# A helical minibinder against a Desulfovibrio RND transporter

Target, an RND transporter from Desulfovibrio sp. An276 (possibly a single domain): MSLFSGGRHMAAKEEADAQYREALADYKRTVSDAFRAMREALDNNRRSREVYASKRRQVEDLARSNDILEKQYQVGVTSVMDLLDVRRQLQAAQQEEAQARFEVYSAVISICRELGGGWENGEEAGKEGSGASGKAD

Starting binder, 64 residues: SDKAFEKIEEKLDKLDKLFDELEELAEQPDEPDPETIKKIKEIMRKIEAIAAGLRSEVKKELSS

Backbone model:
């Protein structure tokens, strides 16, 4: 290979390498941006599941207290007022647990919405604006 | 139901792990080689399958 041939080869390679590195940087930025929204949705879902687990533990604890107080009432060592108070707390905790479970489902729907643009309209994941969106560029 | 919710939790755990793998592969400092691109595509396919299952399970739970 001549010296002049090697020089032209090296210059062409350097230009291609620069274009490739720019495309790789654009790829990495696009992937990072696309995944940030999805990671936020996954994190929100994880947090909602942690809240649900906490509410479930509260229900379990109150259910155990209710069982104990029911037995104590049956043998006459506790008041109906104390039993009814625990039952009210248990019912409130059960409602909170149900609400937390619904929040998990809502967070799952958000995850699926983020991915739905990926597999149904993946290349067109851009938002449809409300009626205010423009004819901008 | 508790059983349907447990299925949803299992799918969410798998999804989270698959995204961890995907982010690690996508954030490597070097350009992805063909084998890495193949792994990324396979993980994306698994994620899409899990999302379809999640959509179905949640739809059932909310309509019951």
């Amino acid at each position: 290979m001549s010296l002049f041939s090697g020089g032209r080869h090296m210059a062409a390679k350097e230009e291609a390498d620069a274009q490739y590195r720019e495309a790789l940087a654009d790829y990495k930025r696009t992937v990072s941006d696309a995944f940030r929204a999805m990671r936020e949705a996954l994190d929100n879902n994880r947090r909602s599941r942690e809240v649900y687990a906490s509410k479930r533990r509260q229900v379990e604890d109150l259910a155990r207290s209710n069982d104990i107080l029911e037995k104590q009432y049956q043998v006459g060592v506790t008041s109906v007022m104390d039993l009814l108070d625990v039952r009210r707390q248990l019912q409130a905790a059960q409602q909170e647990e149900a609400q937390a479970r619904f929040e998990v489902y809502s967070a799952v729907i958000s995850i699926c919405r983020e991915l739905g643009g990926g597999w149904e309209n993946g290349e067109e994941a851009g938002k449809e604006g409300s009626g205010a969106s423009g004819k901008a560029d | 139901s508790d059983k349907a919710f447990e299925k949803i939790e299992e799918k969410l755990d798998k999804l989270d792990k698959l995204f961890d793998e995907l982010e690690e592969l996508a954030e490597q400092p070097d350009e992805p080689d063909p084998e890495t691109i193949k792994k990324i595509k396979e993980i994306m396919r698994k994620i899409e399958a899990i999302a379809a299952g999640l959509r179905s399970e949640v739809k059932k739970e909310l309509s019951s």

The site lay along the target's helices, where a hydrophobic strip (F35, M38, L42, V108, C112, L115) ran beside arginines R39, R46 and R49 toward an aromatic patch (Y52, F102, Y105). The binder's first helix offered nonpolar side chains to the strip and acidic ones to the arginines, while its second followed the target from L115 to F102.

The structures were modelled, and every effect on binding came from a predictor's assessment of the interface, with nothing measured. At each step, a script applied swaps to the working design, the best so far.

## Step 1: D13N + D30L + E61M

Predicted affinity decreased sharply with D13N + D30L + E61M. The binder's salt bridge from D13 to target R49 became a neutral hydrogen bond. M61 still lay against target Y105 but lacked the glutamate's hydrogen bond, and loop position 30 gave up only a glancing contact with target K28. The weakened polar contacts were plausible causes, though their effects could not be separated.

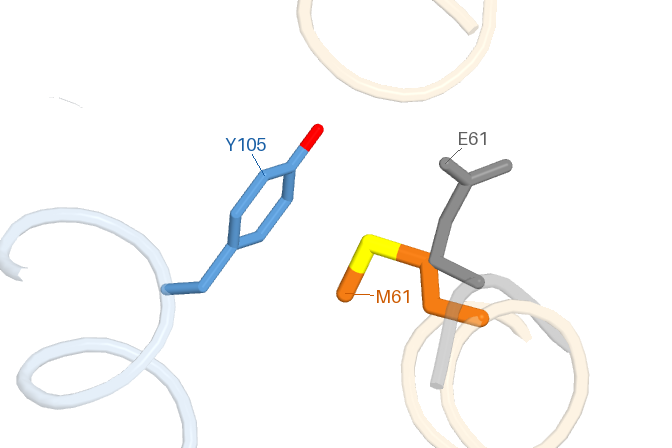
E61M beside target Y105, with the old binder overlaid on the new pose, the old side chain gray, the new one orange and target residues blue. The close-ups each come from a single predicted structure, whose polar contacts are dashed; the text follows the consensus of the predictions, so the two can differ.

## Step 2: D16S + R55N

D16S + R55N left predicted affinity essentially unchanged. Serine dropped the aspartate's salt bridge to target R39, and binder D20 lost its link to that arginine too, while N55 rested on target C112 as the arginine had. Those salt bridges seemed dispensable here, but the starting design stayed in place.

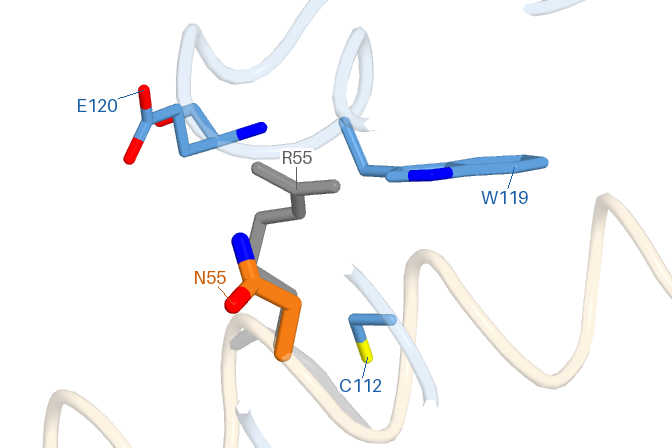
R55N near target C112, W119 and E120, with the old binder overlaid on the new pose.

## Step 3: D13T + E61N

The D13T + E61N variant underperformed badly in silico. Threonine lost the aspartate's hold on target R49, although binder E9 picked up a salt bridge there. N61 kept both the hydrogen bond and the packing with target Y105, so preserving that bond was not enough. Binder L12 and L62 also slipped off target V108 and F102, respectively.

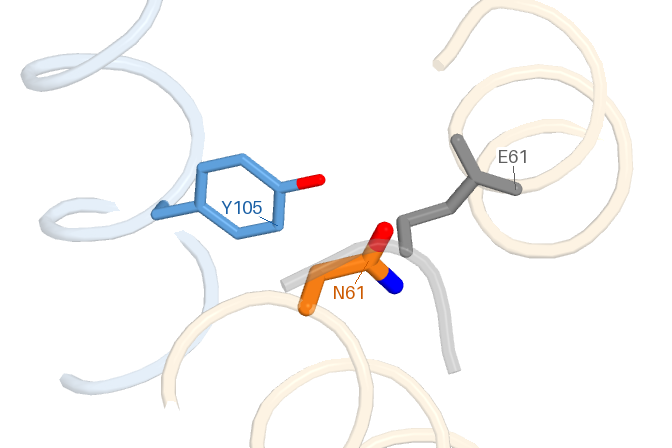
E61N beside target Y105.

## Step 4: F5W + L15V

F5W + L15V was far inferior by the score, and the complex could not be modelled confidently. Binder F5 had nestled among target Y52, R101, V104 and Y105, and L15 had covered target M38 and L42. A larger ring might have crowded the first site, or a shorter branch underfilled the second.

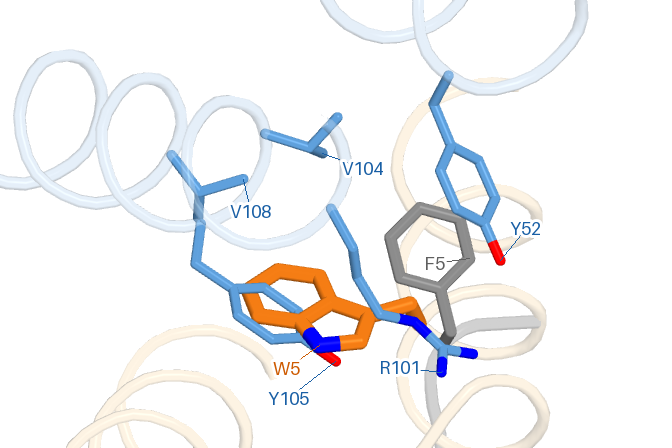
F5W overlaid on the earlier pose, among target Y52, R101, V104, Y105 and V108.

## Step 5: I43L + E48L

With I43L + E48L, predicted affinity increased, and this became the working design. Binder position 43 had no persistent target contact before or after. E48 had leaned on target W119, whereas L48 only brushed target L115, W119 and E120. Removing a charge beside hydrophobic residues and a glutamate may have helped, but such light contacts did not explain the gain.

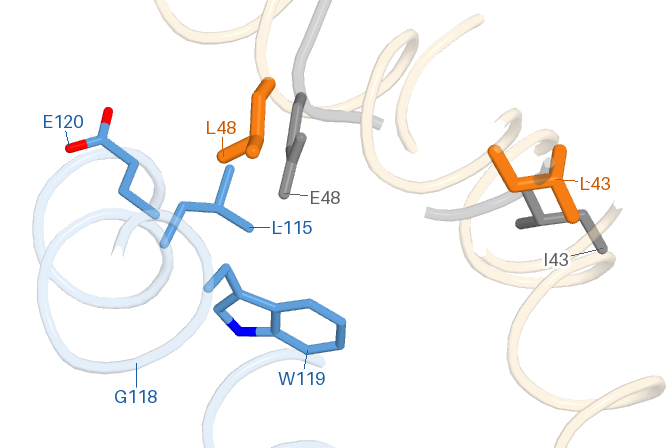
E48L and I43L, with target L115, G118, W119 and E120.

## Step 6: F5Y + K7E + A51G

F5Y + K7E + A51G lowered predicted affinity steeply and left the binder's placement uncertain. The swaps added a hydroxyl to the ring beside target Y105, reversed a charge that had no lasting target contact, and removed a methyl group grazing target C112 and L115. The old contacts pointed to no single cause.

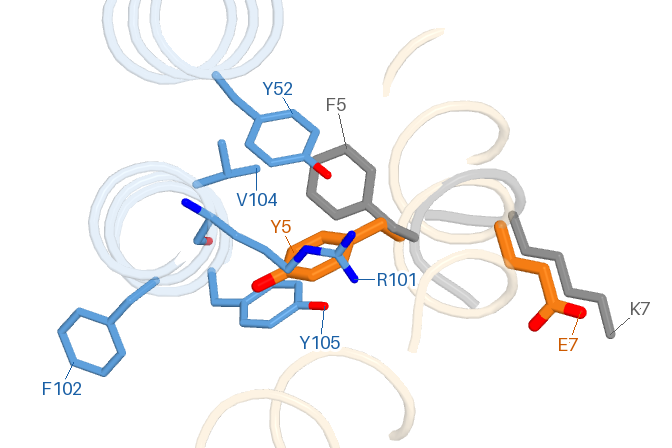
F5Y and K7E overlaid on the earlier pose, with target Y52, R101, F102, V104 and Y105.

## Step 7: L54S + E61W

In silico, L54S + E61W fell far below the working design, with no reliable binding mode. Binder L54 had covered target V108, which a small polar serine would do poorly. Tryptophan put a bulky ring where E61 had hydrogen-bonded to target Y105. Either swap could have unseated the second helix.

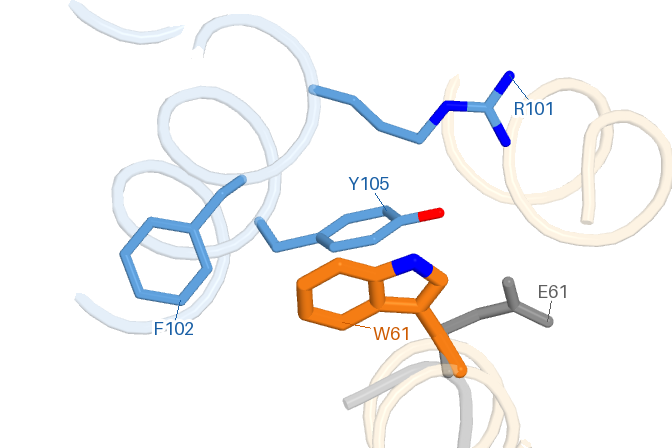
E61W overlaid on the earlier pose, near target R101, F102 and Y105.

## Step 8: F5Y + D16E + I47M

F5Y + D16E + I47M outperformed the working design in silico and replaced it. Y5 kept the phenylalanine's contacts with target Y52, R101, V104 and Y105, so tyrosine alone was unlikely to explain step 6. Where D16 had paired only with target R39, the longer E16 also reached R46 and lay across L42, despite approaching the like-charged D43.

Binder D13 engaged target R46 as well. M47 merely skimmed target M38 and L115, while binder L15 traded target L42 for L115. The wider charge network was an attractive explanation, but no swap was tested alone.

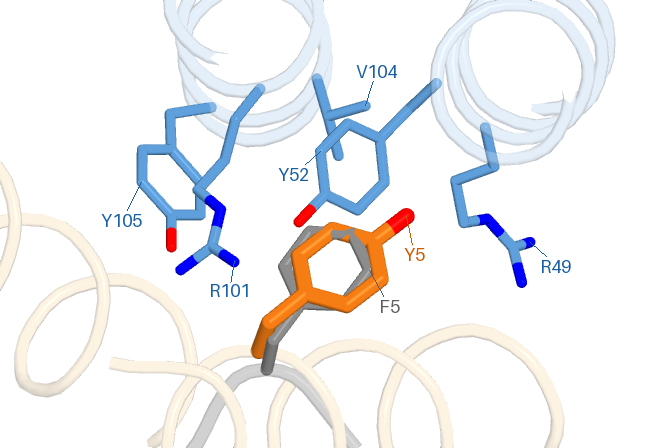
F5Y among target R49, Y52, R101, V104 and Y105.

## Step 9: A26H + E35A + E57G

By the score, A26H + E35A + E57G was level with the working design and was not kept. Histidine extended the alanine's contact with target F35 to V31, and binder positions 35 and 57 stayed clear of the target. Extra contact at this edge brought no evident benefit.

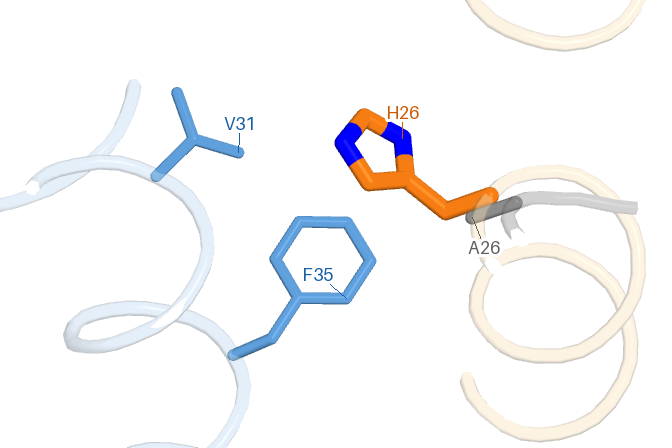
A26H beside target V31 and F35.

## Step 10: Y5K + E9Q + L12F

A large decrease in predicted affinity followed Y5K + E9Q + L12F. Lysine hydrogen-bonded to target Y52 but abandoned the ring's contacts with R101, V104 and Y105. Q9 hydrogen-bonded to target R49, which E9 had rested against, and F12 kept the leucine's target neighbours, N45, R49 and V108. The binder shifted, breaking the salt bridges from D2 to target R101 and D13 to target R46. Losing the aromatic anchor probably contributed, as might the bulk of F12.

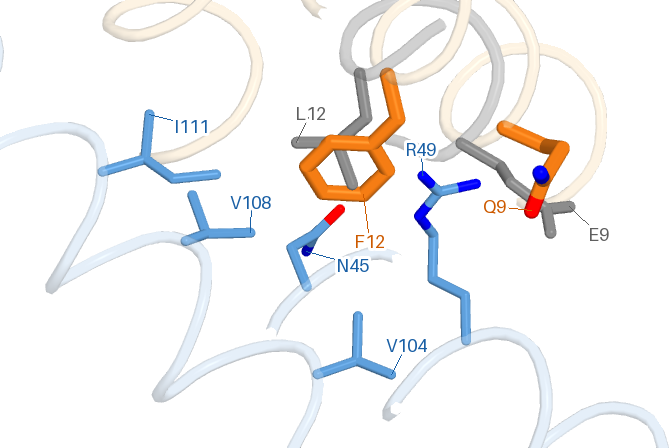
L12F and E9Q, with target N45, R49, V104, V108 and I111.

## Step 11: A51G + E57G

A51G + E57G made little difference in silico, so the working design stood. G51 grazed target C112 and L115 as alanine had, and binder position 57 remained off the interface. With both A51G and F5Y tolerated in later backgrounds, suspicion for step 6 moved toward K7E or the combination.

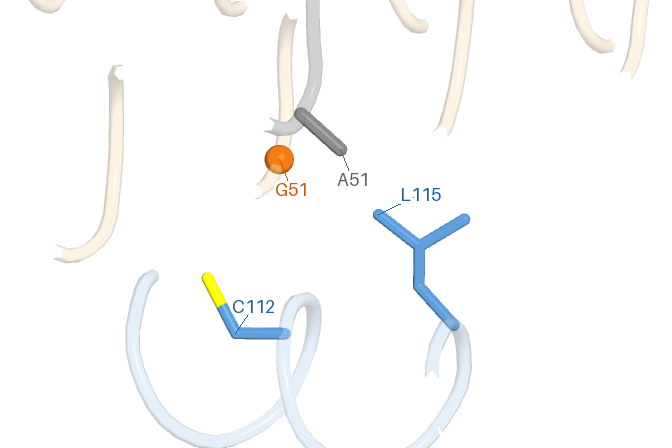
A51G near target C112 and L115.

## Step 12: F19L + E61M

F19L + E61M proved much inferior by the score and yielded no trustworthy model of the complex. Binder F19 had spanned target F35, M38, R39 and L42, a broad surface that leucine would probably cover less well. Methionine again removed the hydrogen-bonding group facing target Y105, so both ends of the interface were altered at once.

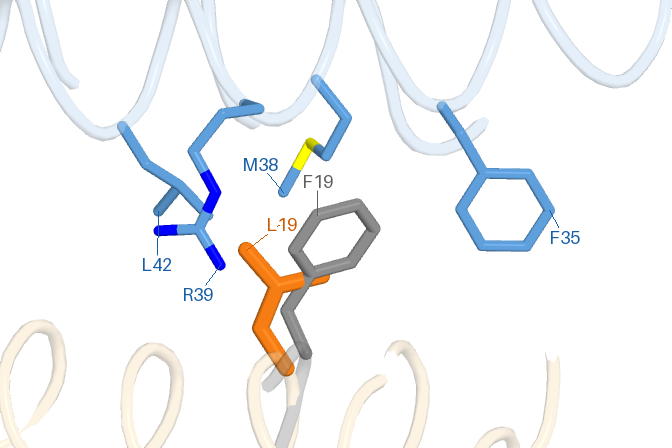
F19L overlaid on the earlier pose, among target F35, M38, R39 and L42.

## Step 13: Y5W + D13A + L62M

Predicted affinity decreased for Y5W + D13A + L62M. W5 retained the tyrosine's partners, and M62 retained the leucine's contacts with target F102 and Y105. Alanine, however, gave up the salt bridges to target R46 and R49, making D13A the likeliest cause. Tryptophan could evidently be accommodated here, which hinted that L15V had contributed in step 4.

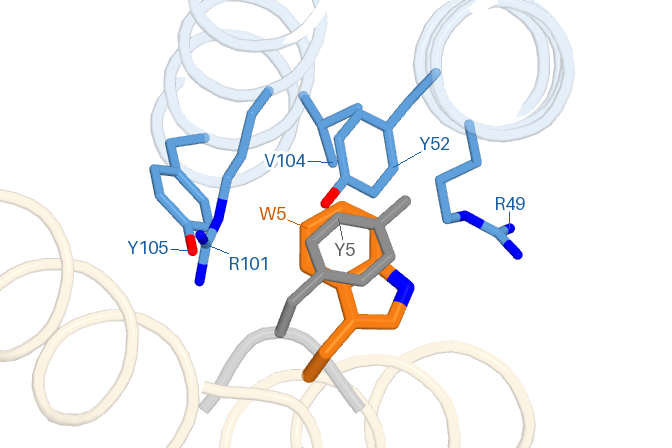
Y5W among target R49, Y52, R101, V104 and Y105.

## Step 14: A26H + R55Y

A26H + R55Y performed about as well as the working design in silico, without replacing it. H26 sat on target F35, like the alanine. Y55 spread beyond the arginine's contact with target C112 to I109, W119 and E120, and the binder shifted, but the larger footprint brought no net gain.

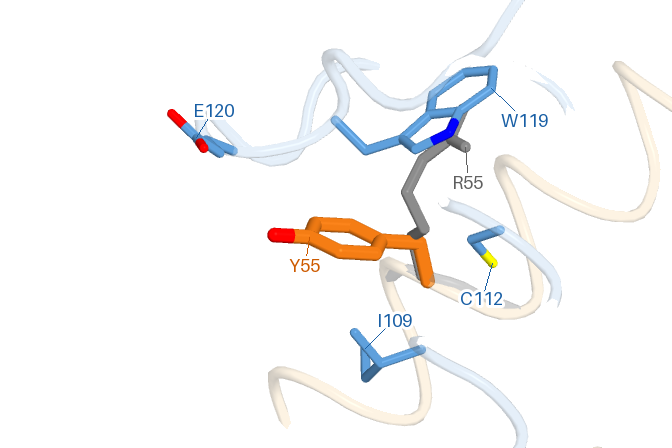
R55Y with target I109, C112, W119 and E120, the old binder overlaid on the new pose.

## Step 15: G53Q + R55W

Predicted affinity held steady with G53Q + R55W, and neither swap was carried forward. Binder position 53 remained away from the target, while W55 kept the contact with target C112 and added I109. Position 55 thus appeared to accept very different side chains.

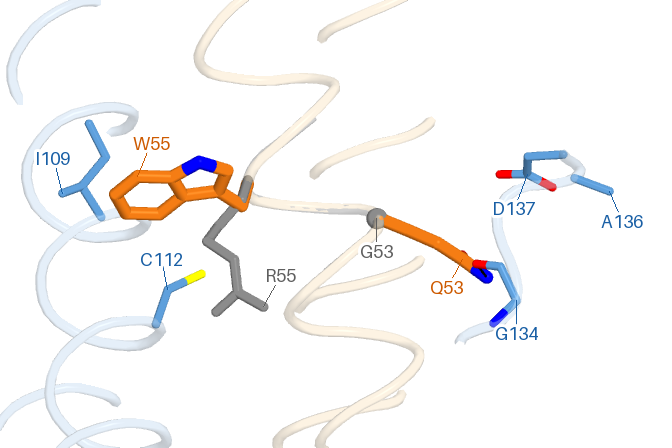
R55W and G53Q with target I109, C112, G134, A136 and D137, the old binder overlaid on the new pose.

## Step 16: E16Y + L22M + E23Y

E16Y + L22M + E23Y underperformed in silico. Y16 stayed on target L42 and hydrogen-bonded to N45 and the backbone of L42 and R46, but forfeited the salt bridges to R39 and R46. M22 and Y23 both remained against target F35, though Y23 lost the glutamate's pairing with R39, and binder D13 let go of target R46. Neutral contacts apparently could not replace this much charge pairing.

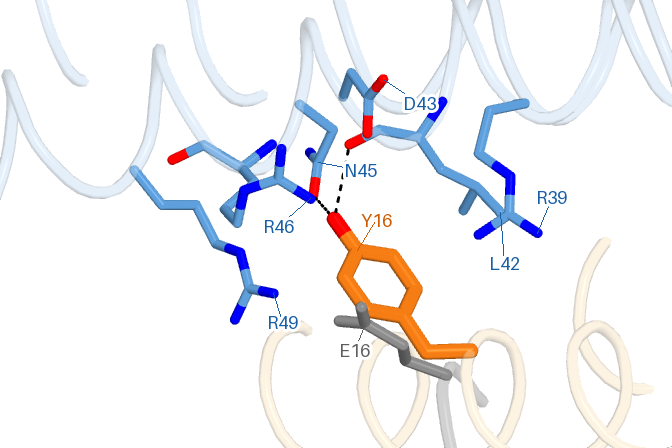
E16Y among target R39, L42, D43, N45, R46 and R49.

## The final design

The best design came from step 8 and carried F5Y + D16E + I43L + I47M + E48L. It was far superior to the start by the score, with a confidently predicted interface in which L48 now rested on target L115.

Final binder: SDKAYEKIEEKLDKLEKLFDELEELAEQPDEPDPETIKKIKELMRKMLAIAAGLRSEVKKELSS

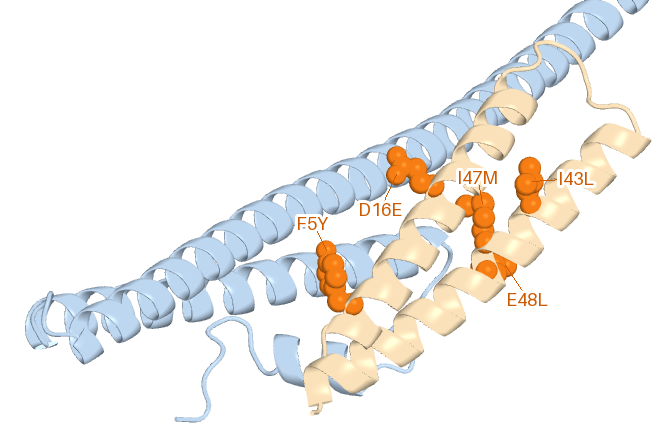
The final complex, with the target pale blue, the binder pale orange and the side chains that differ from the start as orange spheres.

## What this target wants

The predictions favored aromatic anchors along the binder's first helix: tyrosine or phenylalanine at position 5 against target Y52, R101, V104 and Y105, and phenylalanine at 19 across target F35, M38, R39 and L42. Aliphatic residues at binder positions 12, 15, 48, 54, 58 and 62 covered the remaining hydrophobic surface.

They also favored acids facing target R39, R46 and R49, especially binder D13, with E16, D20 and E23 alongside, and glutamate at 61 against target Y105. Every variant that replaced D13 or E61 did worse in silico, although always with other swaps present.

The changes to avoid, with the same caveat, were lysine at binder position 5, smaller side chains at 15, 19 or 54, and removing several acids together. Binder positions 26, 51, 53, 55 and 57 tolerated the swaps tried, but added bulk at 26 or 55 brought no predicted gain.